Side-chain replacements in a nanobody against a SnoaL-like protein

A tryptophan on a helix of the target, a SnoaL-like domain-containing protein, marks the site examined here, alongside a strand phenylalanine and several charged residues. The structures and binding effects described are inferred by computation, not observed.

Target sequence: MSLYAKIKAAEDSRDVDAYLACLHDDFVFVRHQSGTEVTKAEWAPTVTAMMESSALEISKQRCLYENDDIMIEHQFMKFADGTSEAVLVVNHIKDGKIIRVETGATPIK

Starting nanobody: QVQLQESGGGLVQAGGSLRLSCAASGSTFSSFPEGWYRQAPGKQREFVAISHGDHPRYAGSVKGRFTISRDNAKNTVYLQMNSLEPEDTAVYYCNVFRNKDLYWGQGTQVTVSA

This is the structural model for those sequences.
Amino acid sequence: MSLYAKIKAAEDSRDVDAYLACLHDDFVFVRHQSGTEVTKAEWAPTVTAMMESSALEISKQRCLYENDDIMIEHQFMKFADGTSEAVLVVNHIKDGKIIRVETGATPIK
Amino acid sequence: QVQLQESGGGLVQAGGSLRLSCAASGSTFSSFPEGWYRQAPGKQREFVAISHGDHPRYAGSVKGRFTISRDNAKNTVYLQMNSLEPEDTAVYYCNVFRNKDLYWGQGTQVTVSA
């Protein structure tokens, strides 16, 4: 099963433990505006809160490219206040796990 | 732009209480994950509390002593800290997740004396 397929299955079932198991121990989330890094320990509470809540809706999720080193996906996110974003996610892969995430999000009116 | 401003820090004796506030502009707390983290000197920033969709979560070290809450009319998140211990001494940061990024405030110092 591809890493994209594992992550999509975890997100679709809201299985936080399965999602976190796809993250490398040295995982970082890169903040796109500043280029600073958010550690797995800092990111995990945020993603757990989002996956356990029904306040967030993901749609039209697709894998644009995947190999052993990189996985790129695009999706739309709709938030509880009715706002939406188009989201491009670049996942760098090490040892079959995501070690680095870089993102861009564009607000949709 | 999302801007966050913490307040309410200070010096307190062990066993005491403080309430931290985090006021936001450019984001609505009720719609996005909001949280509190802290950083003691020489340590990495660690998770304290987070809330999304009125579902709070706490770090084990603060569970039962700290409470996260929100006032939507003031667009403000609170951290009520009771039974404070010297180990709670740190700079406390609020954050919100939006636009696939974590936005942080500047922090407020909490010092708990023995």
């Amino acid at each position: 099963m591809s890493l994209y397929a594992k992550i999509k299955a975890a997100e679709d079932s809201r299985d936080v433990d399965a999602y976190l198991a796809c993250l490398h121990d040295d995982f970082v989330f890169v903040r796109h505006q500043s280029g600073t890094e958010v550690t797995k320990a800092e990111w995990a509470p945020t993603v757990t809160a989002m996956m356990e809540s029904s306040a967030l809706e993901i749609s039209k999720q697709r894998c644009l490219y995947e190999n052993d080193d990189i996985m790129i996906e695009h999706q739309f996110m709709k938030f509880a206040d009715g706002t939406s974003e188009a989201v491009l996610v670049v996942n760098h892969i090490k040892d079959g796990k995501i070690i680095r995430v870089e993102t861009g999000a564009t607000p949709i009116k | 732009q999302v801007q966050l401003q913490e307040s309410g820090g200070g010096l307190v004796q062990a066993g005491g209480s403080l309430r931290l506030s985090c006021a936001a502009s450019g984001s609505t707390f009720s719609s996005f994950p909001e949280g509190w983290y802290r950083q003691a000197p020489g340590k990495q920033r660690e998770f304290v509390a987070i809330s999304h969709g009125d579902h709070p979560r706490y770090a084990g070290s603060v569970k039962g002593r700290f409470t996260i809450s929100r006032d939507n009319a003031k667009n403000t998140v609170y951290l009520q800290m009771n039974s404070l211990e010297p180990e709670d001494t740190a700079v406390y940061y609020c954050n919100v997740f939006r636009n696939k990024d974590l936005y942080w405030g500047q922090g407020t110092q909490v010092t708990v004396s023995a």

Numbering is sequential along each chain rather than by an antibody scheme. Each variant is made from, and compared with, the incumbent, the best design up to that point.

Applied to the starting binder, histidine 52 to tyrosine in CDR2 with leucine 102 to phenylalanine in CDR3 is predicted to benefit binding. Tyr52 gives up a hydrogen bond to the backbone of target Ala49 but keeps Ala49, Met50 and Ser53 and adds Ala55 and Leu56. Phe102 also trades a hydrogen bond for wider contact, reaching target Phe29, Trp43 and Thr46. Both rings plausibly cover more nonpolar surface, and both are carried forward.

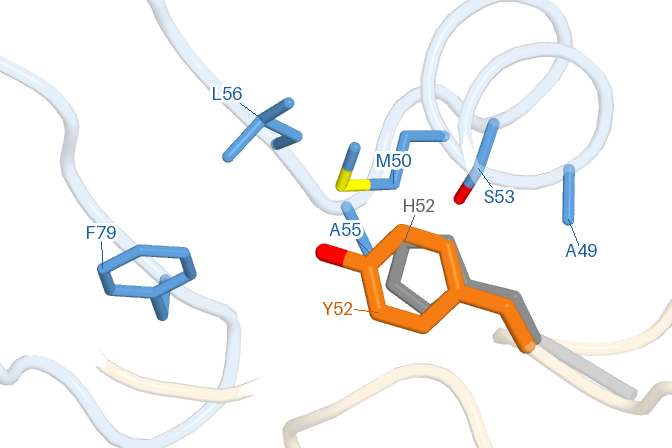
Histidine 52 to tyrosine near target Ala49, Met50 and Ser53, with the old side chain gray, the new one orange and target residues blue. Only one of the repeated predictions is pictured each time, with dashes for its possible hydrogen bonds; the description keeps to bonds found in a majority of the models.

The mutant with phenylalanine 97 to valine and phenylalanine 102 to glutamine should bind far less avidly than the incumbent. The two CDR3 rings had shared target Phe29, Trp43 and Thr46, and without them no reliable binding arrangement emerges. A small side chain and a polar one probably cannot cover this hydrophobic patch.

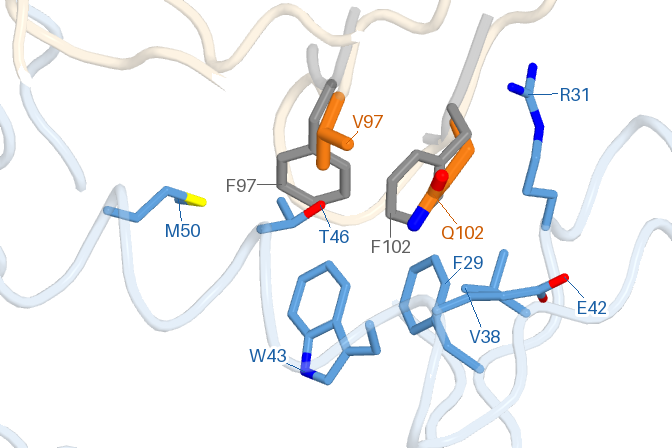
Phenylalanine 97 to valine and phenylalanine 102 to glutamine near target Phe29, Trp43 and Thr46.

For proline 33 to isoleucine, arginine 57 to glycine and arginine 98 to lysine, the predicted outcome is a loss. In CDR1, Ile33 keeps target Met50 but loses Thr46. In CDR2, Gly57 forfeits the salt bridge to target Glu52, while Lys98 in CDR3 only grazes target Asp81. Either lost contact could contribute.

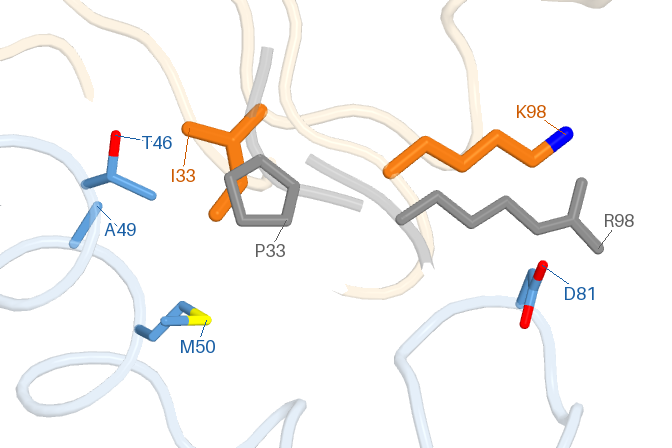
Proline 33 to isoleucine and arginine 98 to lysine near target Thr46, Met50 and Asp81.

Compared with the incumbent, the binder carrying serine 31 to glycine in CDR1 and asparagine 99 to aspartate in CDR3 shows a loss of predicted affinity. Hydrogen bonds from Ser31 to target Asp81 and from Asn99 to target Glu85 both disappear. Glycine has no hydroxyl to offer, and aspartate may be repelled by the glutamate.

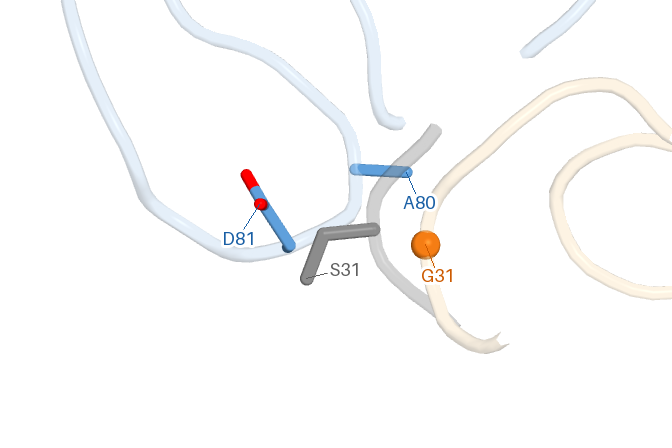
Serine 31 to glycine near target Ala80 and Asp81.

With serine 30 to arginine, phenylalanine 32 to tyrosine and histidine 55 to methionine, modelled recognition of the target about equals the incumbent's. Positions 30 in CDR1 and 55 in CDR2 go from marginal contact to none that persists. Tyr32 only brushes target Phe79, where phenylalanine had rested, suggesting that this ring contact matters little. The incumbent stays.

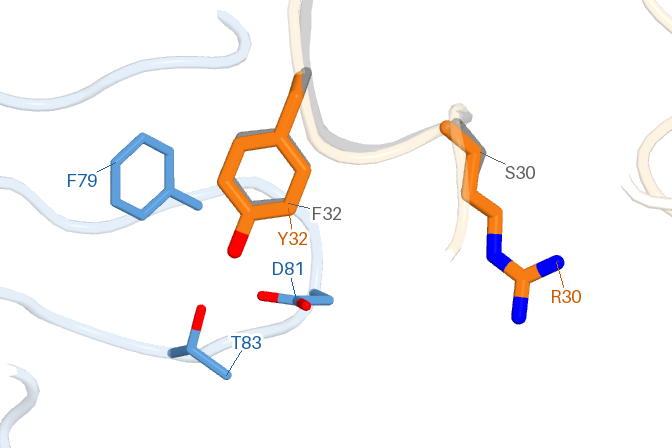
Serine 30 to arginine and phenylalanine 32 to tyrosine near target Phe79, Asp81 and Thr83.

Applied together, tyrosine 52 to glutamate, phenylalanine 97 to isoleucine and phenylalanine 102 to tyrosine are predicted to be detrimental to binding. Glu52 of the binder scarcely reaches target Ala49, Met50 and Ser53, and Ile97 retains only target Thr46. The binder shifts, and new hydrogen bonds from Tyr102 evidently do not compensate. A charge against a largely nonpolar helix face is one likely cost.

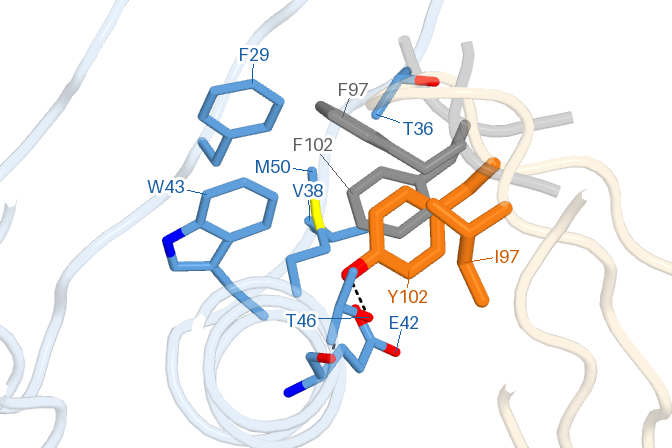
Phenylalanine 97 to isoleucine and phenylalanine 102 to tyrosine near target Phe29, Trp43 and Thr46.

The mutant with glycine 53 to leucine in CDR2 and lysine 100 to asparagine in CDR3 should bind more avidly than the incumbent. Leu53 reaches target Ala80, where glycine had only skimmed target Ser53. Asn100 loses target Met77 but keeps Val87, Thr103 and Ala105 and forms a hydrogen bond to Glu85. Either the nonpolar contact or the new bond could explain the gain, and both replacements are kept.

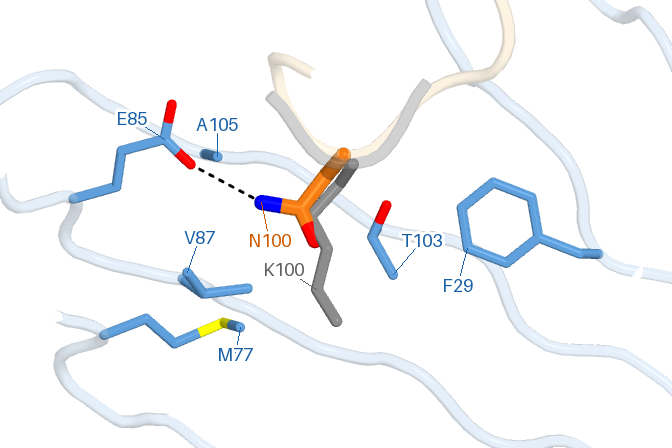
Lysine 100 to asparagine near target Met77, Glu85, Val87 and Thr103.

For serine 31 to lysine with leucine 53 to histidine, the computed outcome against the new incumbent is a loss. Lys31 moves from target Asp81 to Ala80 and forms no salt bridge despite its complementary charge. His53 leaves Ala80 for target Ala55, and binder Phe32 loses target Phe79. The longer lysine may fit this loop poorly.

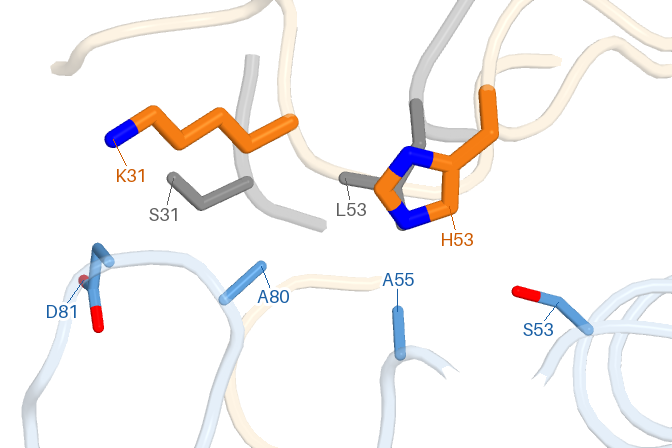
Serine 31 to lysine and leucine 53 to histidine near target Ala55, Ala80 and Asp81.

In comparison to the incumbent, the binder carrying serine 31 to aspartate and tyrosine 52 to aspartate shows lower predicted affinity. Asp31 leaves the like-charged target Asp81 for Ala80. Asp52 holds target Ala49 but not Met50 or Ser53. Charge repulsion and reduced coverage of the helix are both plausible causes.

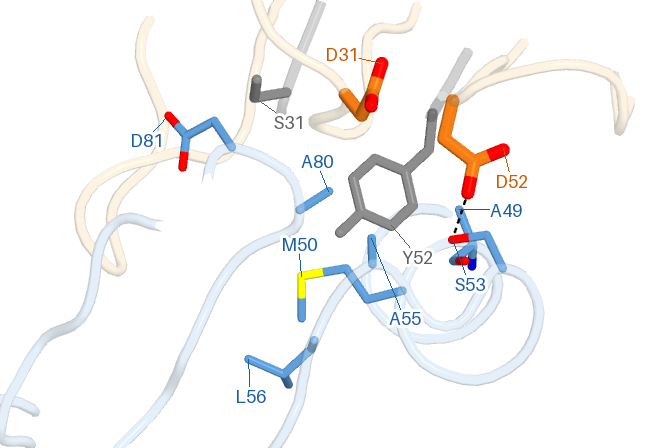
Serine 31 to aspartate and tyrosine 52 to aspartate near target Ala49, Met50 and Asp81.

In the variant with arginine 57 to tyrosine and phenylalanine 102 to tyrosine, predicted recognition is about level with the incumbent's. Tyr57 exchanges the salt bridge to target Glu52 for a hydrogen bond and lies against Thr48 and Ala49. Tyr102 loses target Phe29 but keeps Val38, Trp43 and Thr46, adding a hydrogen bond to the threonine. These look like even trades, and neither is adopted.

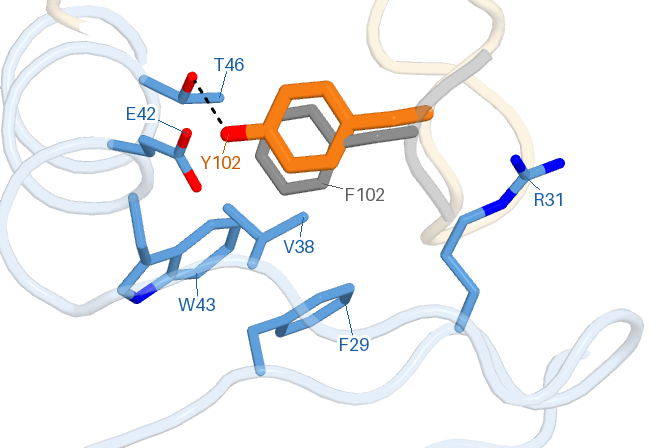
Phenylalanine 102 to tyrosine near target Phe29, Val38, Trp43 and Thr46.

Applied to the incumbent, isoleucine 50 to methionine and leucine 53 to lysine, both in CDR2, are predicted to impair binding. Met50 of the binder meets target Ala49 instead of Pro45 and Thr46, and Lys53 loses target Ala80. Branched isoleucine may sit better on this helical turn than flexible methionine, although the lysine could equally be responsible.

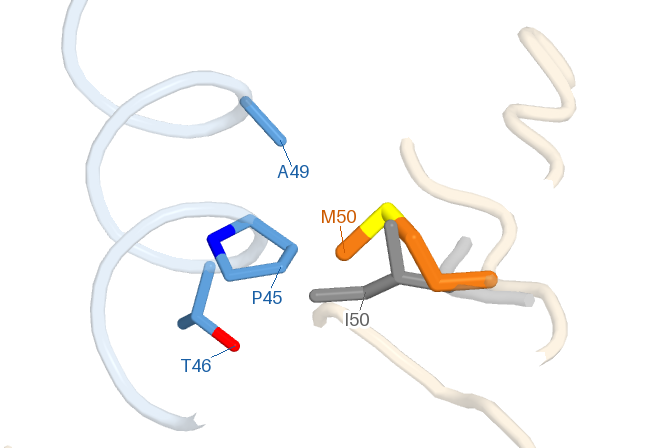
Isoleucine 50 to methionine near target Pro45, Thr46 and Ala49.

The mutant with arginine 57 to asparagine and aspartate 101 to isoleucine should bind less avidly than the incumbent. Asn57 hardly reaches target Glu52, and Ile101 in CDR3 lies against target Arg31 and Gln33 with no charge to pair with the arginine. Two salt bridges vanish together, which probably accounts for the decline.

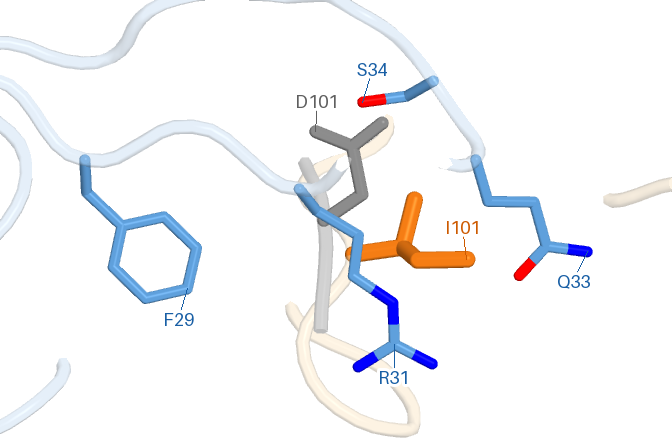
Aspartate 101 to isoleucine near target Arg31 and Gln33.

For histidine 55 to tyrosine, proline 56 to threonine and asparagine 99 to glycine, the predicted outcome is a wash. Tyr55 gains contact with target Ala49 and a hydrogen bond to target Glu52, without evident benefit. Position 56 in CDR2 stays clear of the target, and Gly99 is as loosely associated with target Glu85 as asparagine is in this incumbent. None is carried forward.

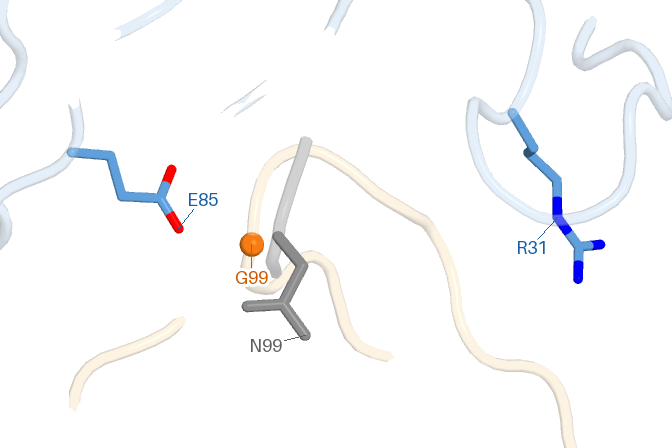
Asparagine 99 to glycine near target Arg31 and Glu85.

Relative to the incumbent, the binder carrying phenylalanine 32 to leucine and asparagine 99 to isoleucine shows a drop in modelled affinity. Leu32 loses target Phe79 and keeps only a faint contact with Asp81. Ile99 presses against target Glu85. Both place a nonpolar side chain beside a carboxylate, which may hinder its solvation without supplying a hydrogen bond.

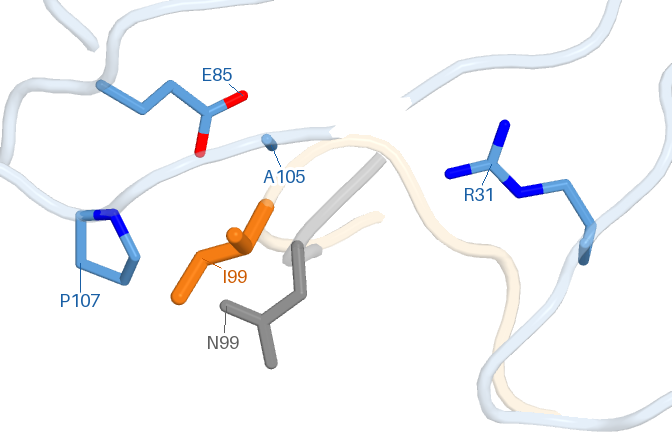
Asparagine 99 to isoleucine near target Arg31, Glu85 and Ala105.

With isoleucine 50 to leucine, leucine 53 to phenylalanine and phenylalanine 97 to leucine, predicted recognition is far poorer than the incumbent's. Leu50 loosens from target Pro45 and Thr46, and both Leu97 and the unchanged Phe102 lose target Phe29. Phe53 keeps target Ala80 and adds Ala55. All three remain hydrophobic, so shape probably matters here as well as polarity.

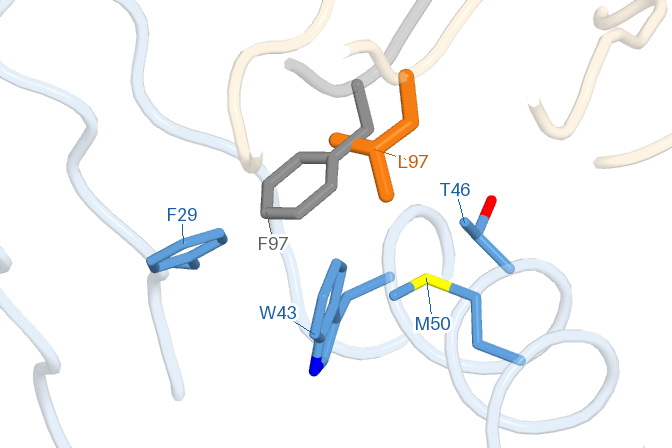
Phenylalanine 97 to leucine near target Phe29, Trp43, Thr46 and Met50.

Applied together, serine 31 to threonine, tyrosine 52 to asparagine and phenylalanine 97 to alanine are predicted to be roughly neutral for binding. Thr31 keeps target Asp81 and adds Ala80. Asn52 loses target Met50 and Ser53 but forms a hydrogen bond to the Ala49 backbone, and Ala97 retains only target Thr46. The binder shifts and gains contacts elsewhere, but these do not clearly explain why losing two rings is tolerated. The incumbent is retained.

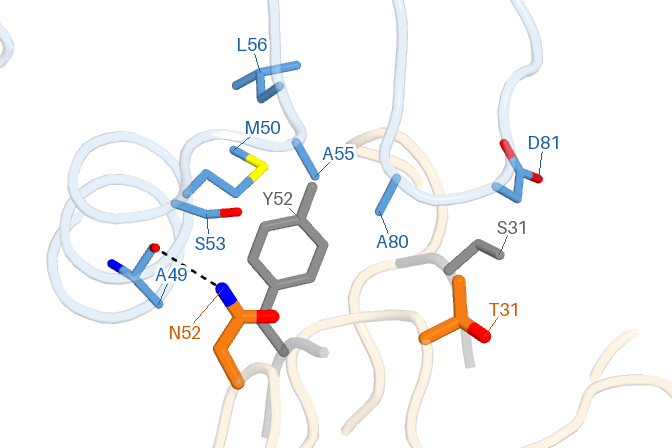
Serine 31 to threonine and tyrosine 52 to asparagine near target Ala49, Met50 and Asp81.

The mutant with phenylalanine 32 to asparagine, histidine 55 to tyrosine and asparagine 99 to glycine should bind more avidly than the incumbent. Asn32 leaves target Phe79 and forms a hydrogen bond to Asp81, while binder Asn100 takes up Phe79. The Gly99 backbone bonds to target Arg31, and Tyr55 makes no lasting contact. The latter two replacements were neutral alongside Thr56, which points toward Asn32 without isolating it. All three are kept.

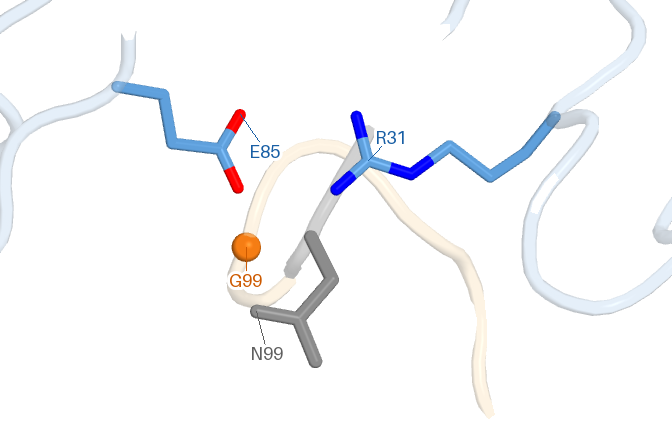
Asparagine 99 to glycine near target Arg31 and Glu85.

This variant is the best design overall and is predicted to bind far better than the starting nanobody, with a confidently modelled interface. It carries Asn32, Tyr52, Leu53, Tyr55, Gly99, Asn100 and Phe102.

Final nanobody: QVQLQESGGGLVQAGGSLRLSCAASGSTFSSNPEGWYRQAPGKQREFVAISYLDYPRYAGSVKGRFTISRDNAKNTVYLQMNSLEPEDTAVYYCNVFRGNDFYWGQGTQVTVSA

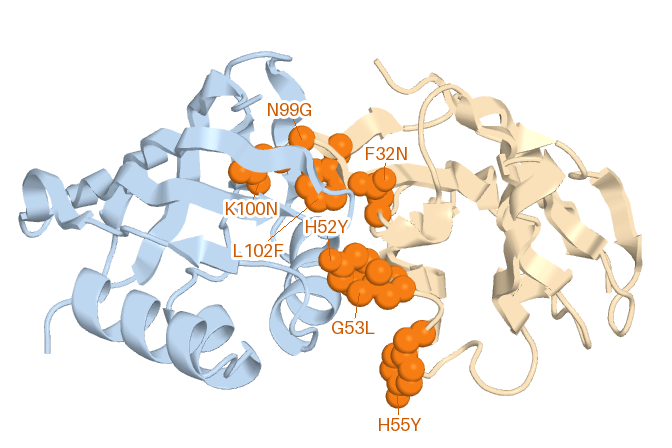
The final complex, with the target pale blue, the binder pale orange and side chains that differ from the start as orange spheres.

The predictions favor aromatic coverage of the target patch formed by Phe29, Val38, Trp43, Thr46 and Met50. Binder position 102 suits phenylalanine and appears to accept tyrosine. Phenylalanine is the safest choice at 97, although alanine is tolerated in one shifted arrangement. Along the target helix from Pro45 to Met50, the favored binder residues are Pro33, Ile50 and Tyr52, supported by framework Phe47, while framework Tyr37 and Arg45 engage target Glu42.

Around this center, the predictions favor polar partners. Target Asp81 is met by binder Ser31, Asn32 and Arg98, target Glu52 by Arg57, and target Arg31 by Asp101 and the Gly99 backbone. Leu53 and Asn100 are favored as a pair, though their contacts change in the final design.

The changes to avoid are those found in variants with weaker predicted binding: removing both CDR3 rings, acids at binder position 52, charged residues at 31, aspartate or isoleucine at 99, leucine or methionine at 50, and dropping salt bridges without a substitute. Because every variant combines replacements, these preferences are firmer for the combinations than for any single position.